How does an antibody grip a surface where acidic and basic side chains crowd together beside an exposed tyrosine and proline? This site, on a largely helical stretch of a LysR family transcriptional regulator from Weissella, poses that problem of matching both charge and shape.

The target: MNLKDLTYFAALAEQKQFTAVSEQFGVTQPTISYALKRLEEEFESALIVRDTTKKSVVLTKTGQLVYELAVKIRREIAFTKEEVALQSIEKLRFGLPPIIGMYYFRDLLKKIGRVRTIALFGDG

The starting antibody Fv: VH: EVKLVESGGGLVKPGGSLKLSCAASGFPSKHYRMSWVRQTADKRLEWVASIFTPESIEYSGSVKGRFTISRDIARNILYLQMSSLRSEDTAMYYCARERRGTFALDYWGQGTLVTVSA VL: DVVVTQTPLSLPVSLGDQASISCRSSQSLQLDEDEYILEWYLQKPGQSPKLLIYKASNRASGVPDRFSGSGSGTDFTLKISRVEAEDLGVYYCFQGFHKPETFGGGTKLEIK

Computed backbone of the complex, before any changes:
Amino acid sequence: MNLKDLTYFAALAEQKQFTAVSEQFGVTQPTISYALKRLEEEFESALIVRDTTKKSVVLTKTGQLVYELAVKIRREIAFTKEEVALQSIEKLRFGLPPIIGMYYFRDLLKKIGRVRTIALFGDG
Amino acid sequence: EVKLVESGGGLVKPGGSLKLSCAASGFPSKHYRMSWVRQTADKRLEWVASIFTPESIEYSGSVKGRFTISRDIARNILYLQMSSLRSEDTAMYYCARERRGTFALDYWGQGTLVTVSA
Amino acid sequence: DVVVTQTPLSLPVSLGDQASISCRSSQSLQLDEDEYILEWYLQKPGQSPKLLIYKASNRASGVPDRFSGSGSGTDFTLKISRVEAEDLGVYYCFQGFHKPETFGGGTKLEIK
Repeated sequence: MNLKDLTYFAALAEQKQFTAVSEQFGVTQPTISYALKRLEEEFESALIVRDTTKKSVVLTKTGQLVYELAVKIRREIAFTKEEVALQSIEKLRFGLPPIIGMYYFRDLLKKIGRVRTIALFGDG
Repeated sequence: EVKLVESGGGLVKPGGSLKLSCAASGFPSKHYRMSWVRQTADKRLEWVASIFTPESIEYSGSVKGRFTISRDIARNILYLQMSSLRSEDTAMYYCARERRGTFALDYWGQGTLVTVSA
Repeated sequence: DVVVTQTPLSLPVSLGDQASISCRSSQSLQLDEDEYILEWYLQKPGQSPKLLIYKASNRASGVPDRFSGSGSGTDFTLKISRVEAEDLGVYYCFQGFHKPETFGGGTKLEIK
């Protein structure tokens, strides 16, 4: 099991079509099927049931749990990337409380452009 | 040690039925995808069917609708129920274990011969 | 269906020779940057097939290092650096990456 497997599975759960996921990531459909195979081996349970009539997927009970895990991991990664980006902005020294400063500062940067702010306040 | 033993082969007339068994020992087969592979007299190999869970069963197009793969988890036995048999189903039938994380068949049984002849 | 085509069909050799068997897939077997989903099997006379190589280049347990697999995309090769009598039999390539799973037609390695 790896992060790519969870990413592909989350997309499969959301889009319900192997074709749509393969197009979204620019990979082959067998690549998506293989990711699913590795996850099903990891959790020793089927994660989907294929509806042959509609040619779509439905999550099993285990599949729903793995989807919730995948979504949580996706959110944690996004949050961590934002924290890393905000470390560069801490040099601006606005003097706001850390949590409140982050929210106000992010809104302000949206309005005036992030790249120029870093260059304007950067020490070197 | 890992061991797979097929049984249930024999001579049958076209349109007939047979049930093959594969007794697995030395590993808990429920954790592995198991497959049936057949070999015709010209030595060609053909994948027939695979099972991991009841929701994860696959058949080759040549046998779909005529063959049913199943397993008895408690007895560690894999089955292949064959019906509407044709002369082209004549082959040595192997059961095989799939190596986890791959498509590789890392252990094979000795095979059981099925002959479909008038 | 994805076709895997083996050449040659028969490969006569002398003991100690190098042998090379080709497998060509009608579609790419590439999973990742350097992962290819192709297997090689050997069936010795009177025996069932036995796994030699998985994922194009990984030797299965107990397989001598004179066997090596290589290739990428659609073209794959099995090499035997010094053929021994125990290497004789029929070699098959196999792909399970595309459904349905398919085997090559086999290459018979035999003594001249």

Numbering runs sequentially along each chain. Antibody residues are marked VH or VL, and unmarked residues belong to the target. All structures and effects on binding here are computed, not measured. Each variant is compared with the template, the best design so far.

What happens when two phenylalanines are replaced together, in VH F52Q/VL F97L? VH F52 in CDR-H2 rests against E40, E41 and E44, while VL F97 in CDR-L3 covers P30, T31 and Y34. Predicted affinity decreases sharply, and no reliable binding arrangement emerges. Losing both rings may remove too much contact surface, but neither swap can be blamed individually.

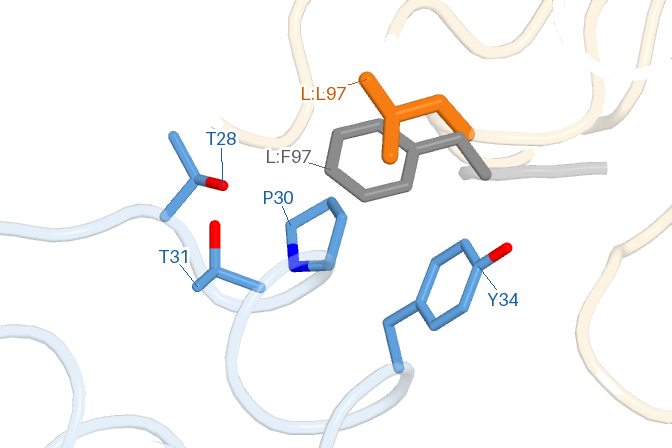
VL F97L beside T28, P30, T31 and Y34, with the old side chain gray, the new one orange and target residues blue. Only one of the repeated predictions is pictured each time, with dashes for its possible hydrogen bonds; the text counts only contacts that most of the models share.

Does VH F52K, which puts a positive charge where the ring meets E40, E41 and E44, suit those glutamates? The variant is predicted to bind worse. The lysine only grazes E40 and E41, forming no salt bridge, and VH E55 loses touch with A46. A flexible chain probably cannot replace the broad face of a ring.

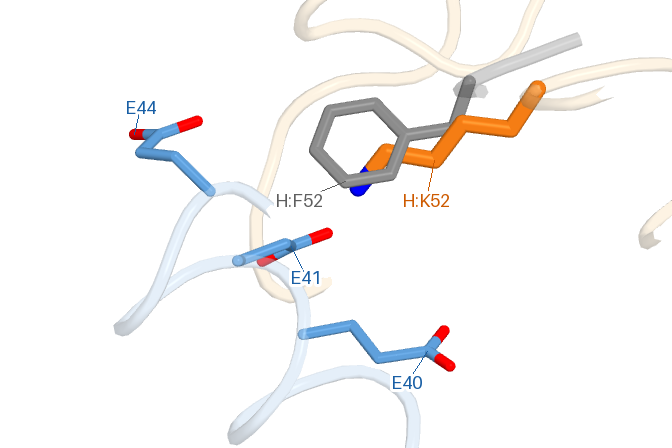
VH F52K with E40, E41 and E44.

What about VH H31K/R33W in CDR-H1? The histidine lies against E44 and hydrogen-bonds to it, and the arginine sits near the like-charged K37. Predicted affinity increases, and this pair enters the template. VH W33 settles against E41, while VH K31 scarcely reaches E44, and the VH E55 contact with A46 and VH T102 backbone bond to K37 disappear. Trading repulsion for packing is a plausible explanation, although the swaps are not tested separately.

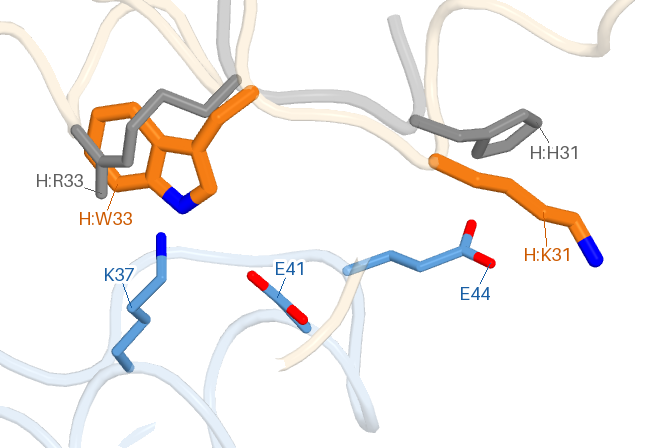
VH H31K/R33W with K37, E41 and E44.

How does VH F52Y/G101D fare? It adds a hydroxyl to the ring over E40, E41 and E44, and a side chain to the CDR-H3 glycine whose backbone hydrogen-bonds to Y34 and E41. The combination is predicted to be severely damaging. With no trustworthy complex to inspect, this variant alone cannot tell us which swap is responsible.

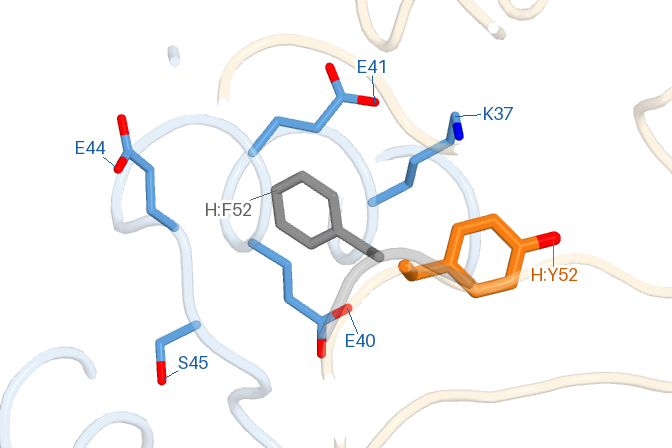
VH F52Y, with the variant laid onto the template's pose, near K37, E40, E41, E44 and S45.

Is there room for a hydroxyl on the CDR-H3 ring that lies against Y34 and K37? VH F103Y is predicted to be tolerated, with no clear gain, so the template stays. The tyrosine keeps those contacts, reaches R38 and E41, and hydrogen-bonds to E41. The new bond may only repay the cost of taking polar groups out of water.

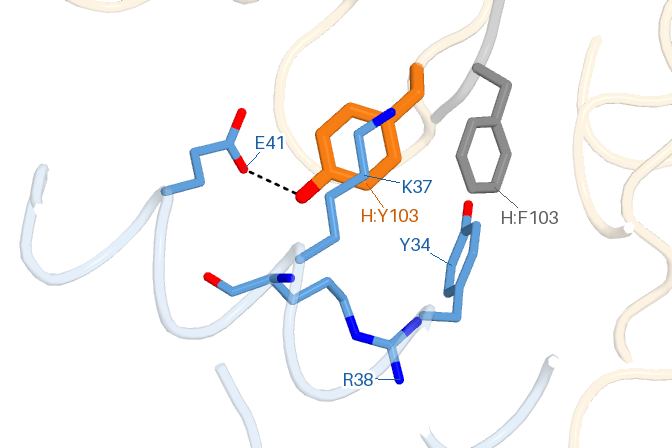
VH F103Y among Y34, K37, R38 and E41.

Can a branched hydrophobic side chain do the job of VL F97, which in this template touches P30 and T31? With VL F97I, predicted affinity decreases. Isoleucine retains only P30, and although VH W33 and VL L31 gain contacts, VH G101 loses its bond to Y34. The ring's reach across this patch seems to matter.

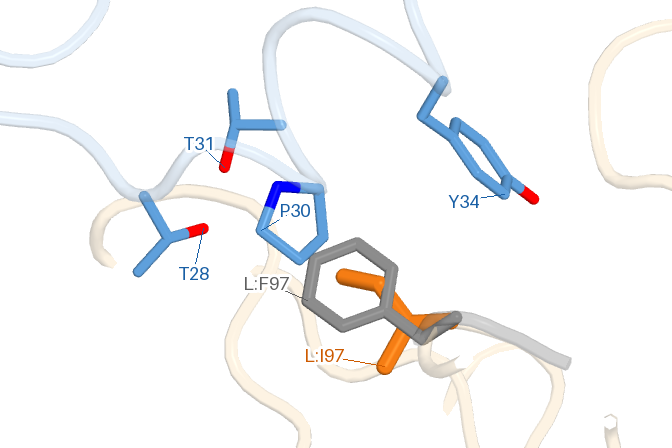
VL F97I near T28, P30, T31 and Y34.

What does VH G101D do by itself, at the glycine whose backbone binds Y34 and E41? The variant is predicted to bind far worse, with no dependable placement on the target. Aspartate likely crowds a close approach and brings negative charge toward E41. Since this swap is enough for a large loss, the effect of VH F52Y remains unknown.

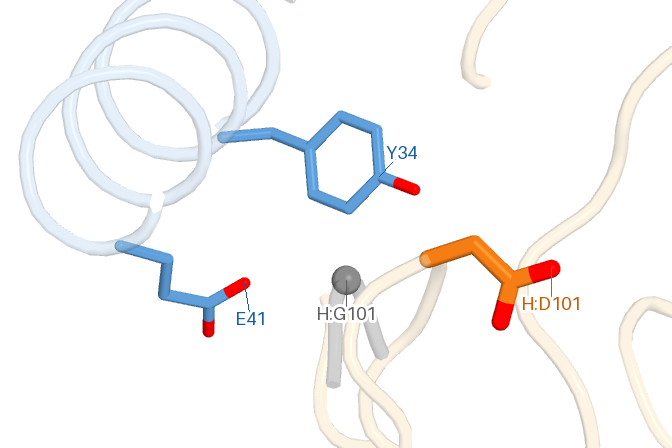
VH G101D with Y34 and E41.

Would VH F52I serve where phenylalanine spans E40, E41 and E44? Predicted affinity falls steeply. Isoleucine touches only E41, and new contacts elsewhere, including a salt bridge from VH K30 to E44, do not compensate. As with lysine, the likely deficit is a flat surface wide enough to cover these glutamates.

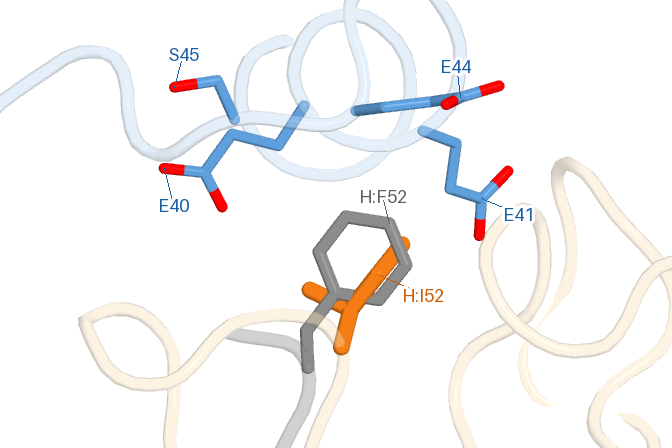
VH F52I beside E40, E41, E44 and S45.

What if VH R100W places a large ring in CDR-H3, where arginine hydrogen-bonds to the backbone of E41? The swap is predicted to be very damaging. Tryptophan leans on E41 and VH W33 picks up K37, but the hydrogen bond is gone. That bond, and a positive charge near an acidic patch, are probably worth more than the added packing.

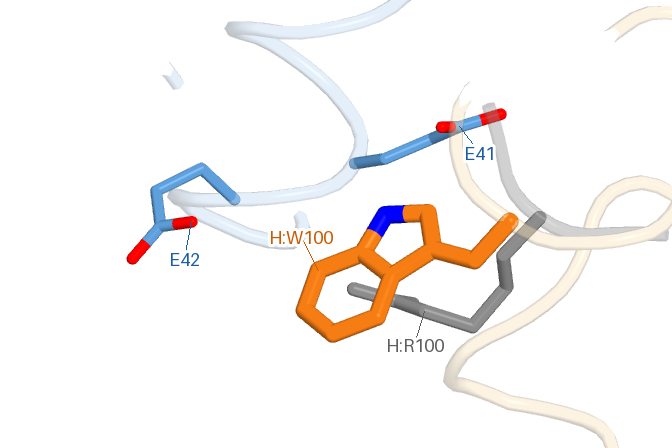
VH R100W with E41 and E42.

Can a smaller, more polar ring lie against Y34 and K37, as in VH F103H? Predicted affinity is essentially unchanged, and the template is kept. Histidine maintains both contacts. Its backbone and that of VL G96 now bond to Y34, while VH G101 stops doing so. This position appears to accept rings of differing polarity.

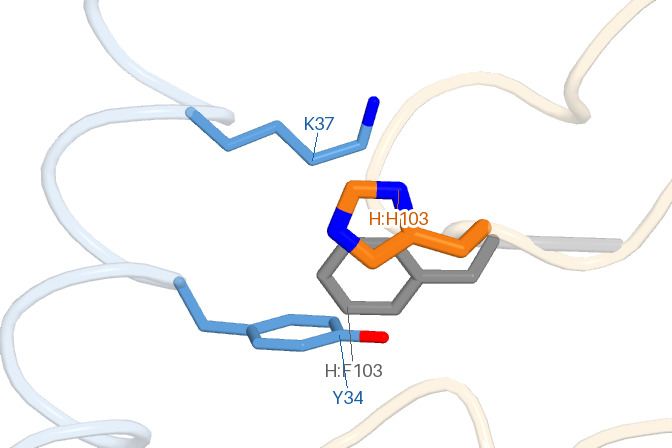
VH F103H against Y34 and K37.

How do the small polar residues of VH K31S/VL F97N perform? The lysine only brushes E44, and the phenylalanine rests on P30 and T31. The variant is predicted to bind much worse and finds no convincing pose. Loss of the VL ring is the natural suspect, given the isoleucine result, but the serine may contribute.

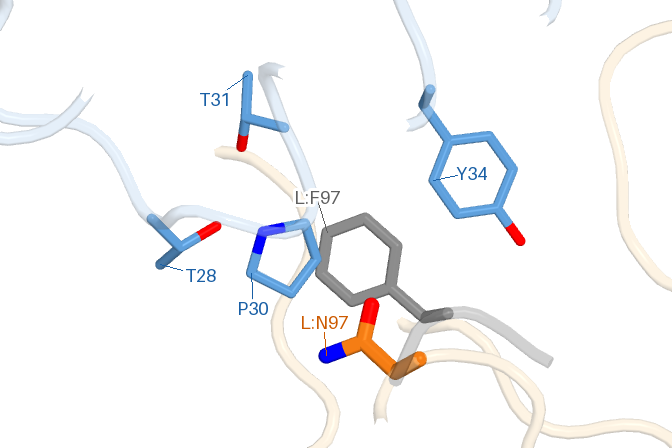
VL F97N near T28, P30, T31 and Y34.

VH E98 in CDR-H3 forms a salt bridge with K37 but also sits near the like-charged E41, so is neutral VH E98Q a good trade? Predicted affinity decreases. Glutamine still hydrogen-bonds to K37, and the VH T102 backbone bond to K37 returns. Losing the negative charge apparently costs more than relieving the repulsion gains.

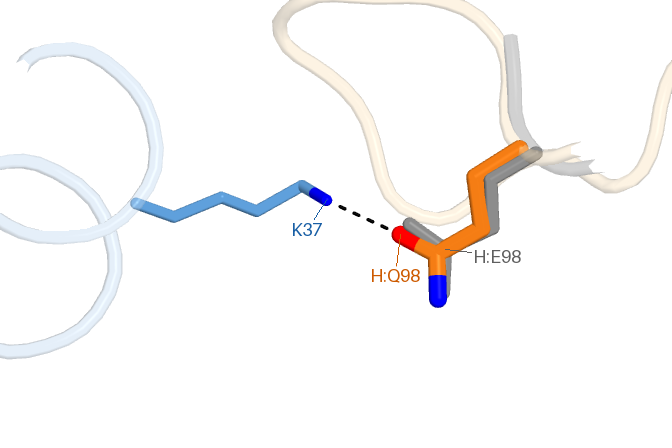
VH E98Q with K37.

What comes of VH S56I, at a CDR-H2 serine that makes only glancing contact with E40, A46 and R50? The swap is predicted to be advantageous and joins the template. Isoleucine packs against all of them, probably filling space beside the alanine methyl and the carbon stems of the charged side chains.

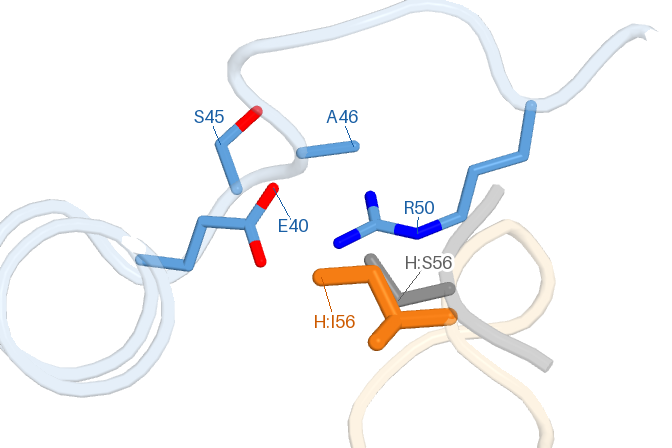
VH S56I among E40, S45, A46 and R50.

Does VH E98D, a shorter acid, work between the attraction of K37 and the repulsion of E41? It is predicted to be tolerated without improvement and is not carried forward. Aspartate makes no lasting target contact, VH W33 shifts from E41 to K37, and VH I56 loses R50. The direct salt bridge thus looks dispensable, and the contrast with glutamine suggests that nearby negative charge is what helps.

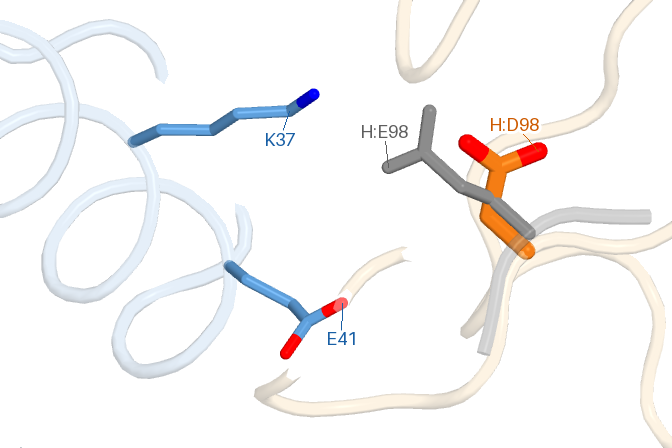
VH E98D with K37 and E41.

With VH I56 in place, what does VH F103Y do at the ring touching Y34 and K37? The variant is predicted to bind better and becomes the template. Tyrosine contacts the same residues as phenylalanine, without its earlier hydrogen bond to E41, so the contacts do not explain the gain. A swap's effect may depend on its background.

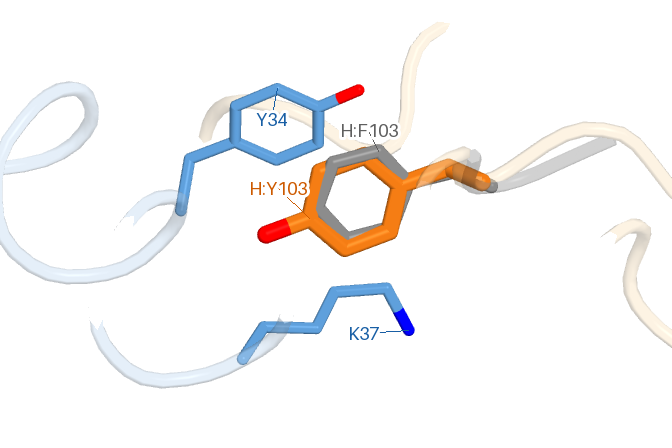
VH F103Y beside Y34 and K37.

The best design overall carries VH H31K/R33W/S56I/F103Y with VL unchanged. It has a confidently modelled interface and is predicted to bind far better than the starting antibody.

Its sequence: VH: EVKLVESGGGLVKPGGSLKLSCAASGFPSKKYWMSWVRQTADKRLEWVASIFTPEIIEYSGSVKGRFTISRDIARNILYLQMSSLRSEDTAMYYCARERRGTYALDYWGQGTLVTVSA VL: DVVVTQTPLSLPVSLGDQASISCRSSQSLQLDEDEYILEWYLQKPGQSPKLLIYKASNRASGVPDRFSGSGSGTDFTLKISRVEAEDLGVYYCFQGFHKPETFGGGTKLEIK

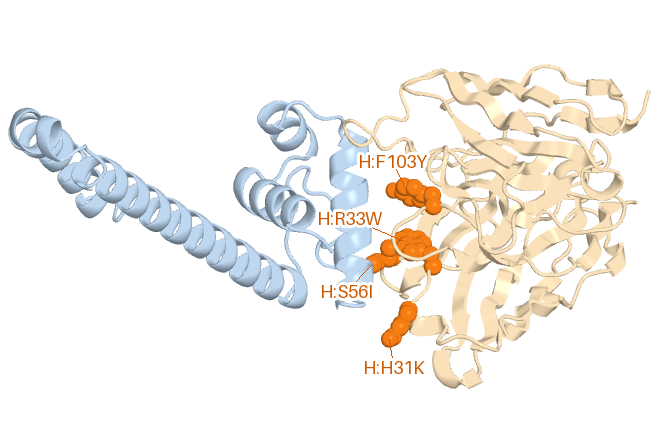
The whole final complex, with the target pale blue, the antibody pale orange and side chains that differ from the start as orange spheres.

What, then, does this target want? The predictions favor broad packing surfaces, even against charged residues: phenylalanine at VH 52 over E40, E41 and E44, isoleucine at VH 56 against E40, A46 and R50, and phenylalanine at VL 97 on P30 and T31. They also favor tryptophan at VH 33 on E41, though only as tested alongside VH K31. In CDR-H3 they favor an acid at VH 98, arginine at VH 100, glycine at VH 101 and a ring at VH 103 against Y34 and K37, with tyrosine preferred once VH I56 is present. VL L31, D32, I37 and H98 complete the modelled interface but remain untested.

The predictions argue against giving up the rings at VH 52 and VL 97, neutralizing VH 98, replacing VH R100 with tryptophan or putting aspartate at VH 101.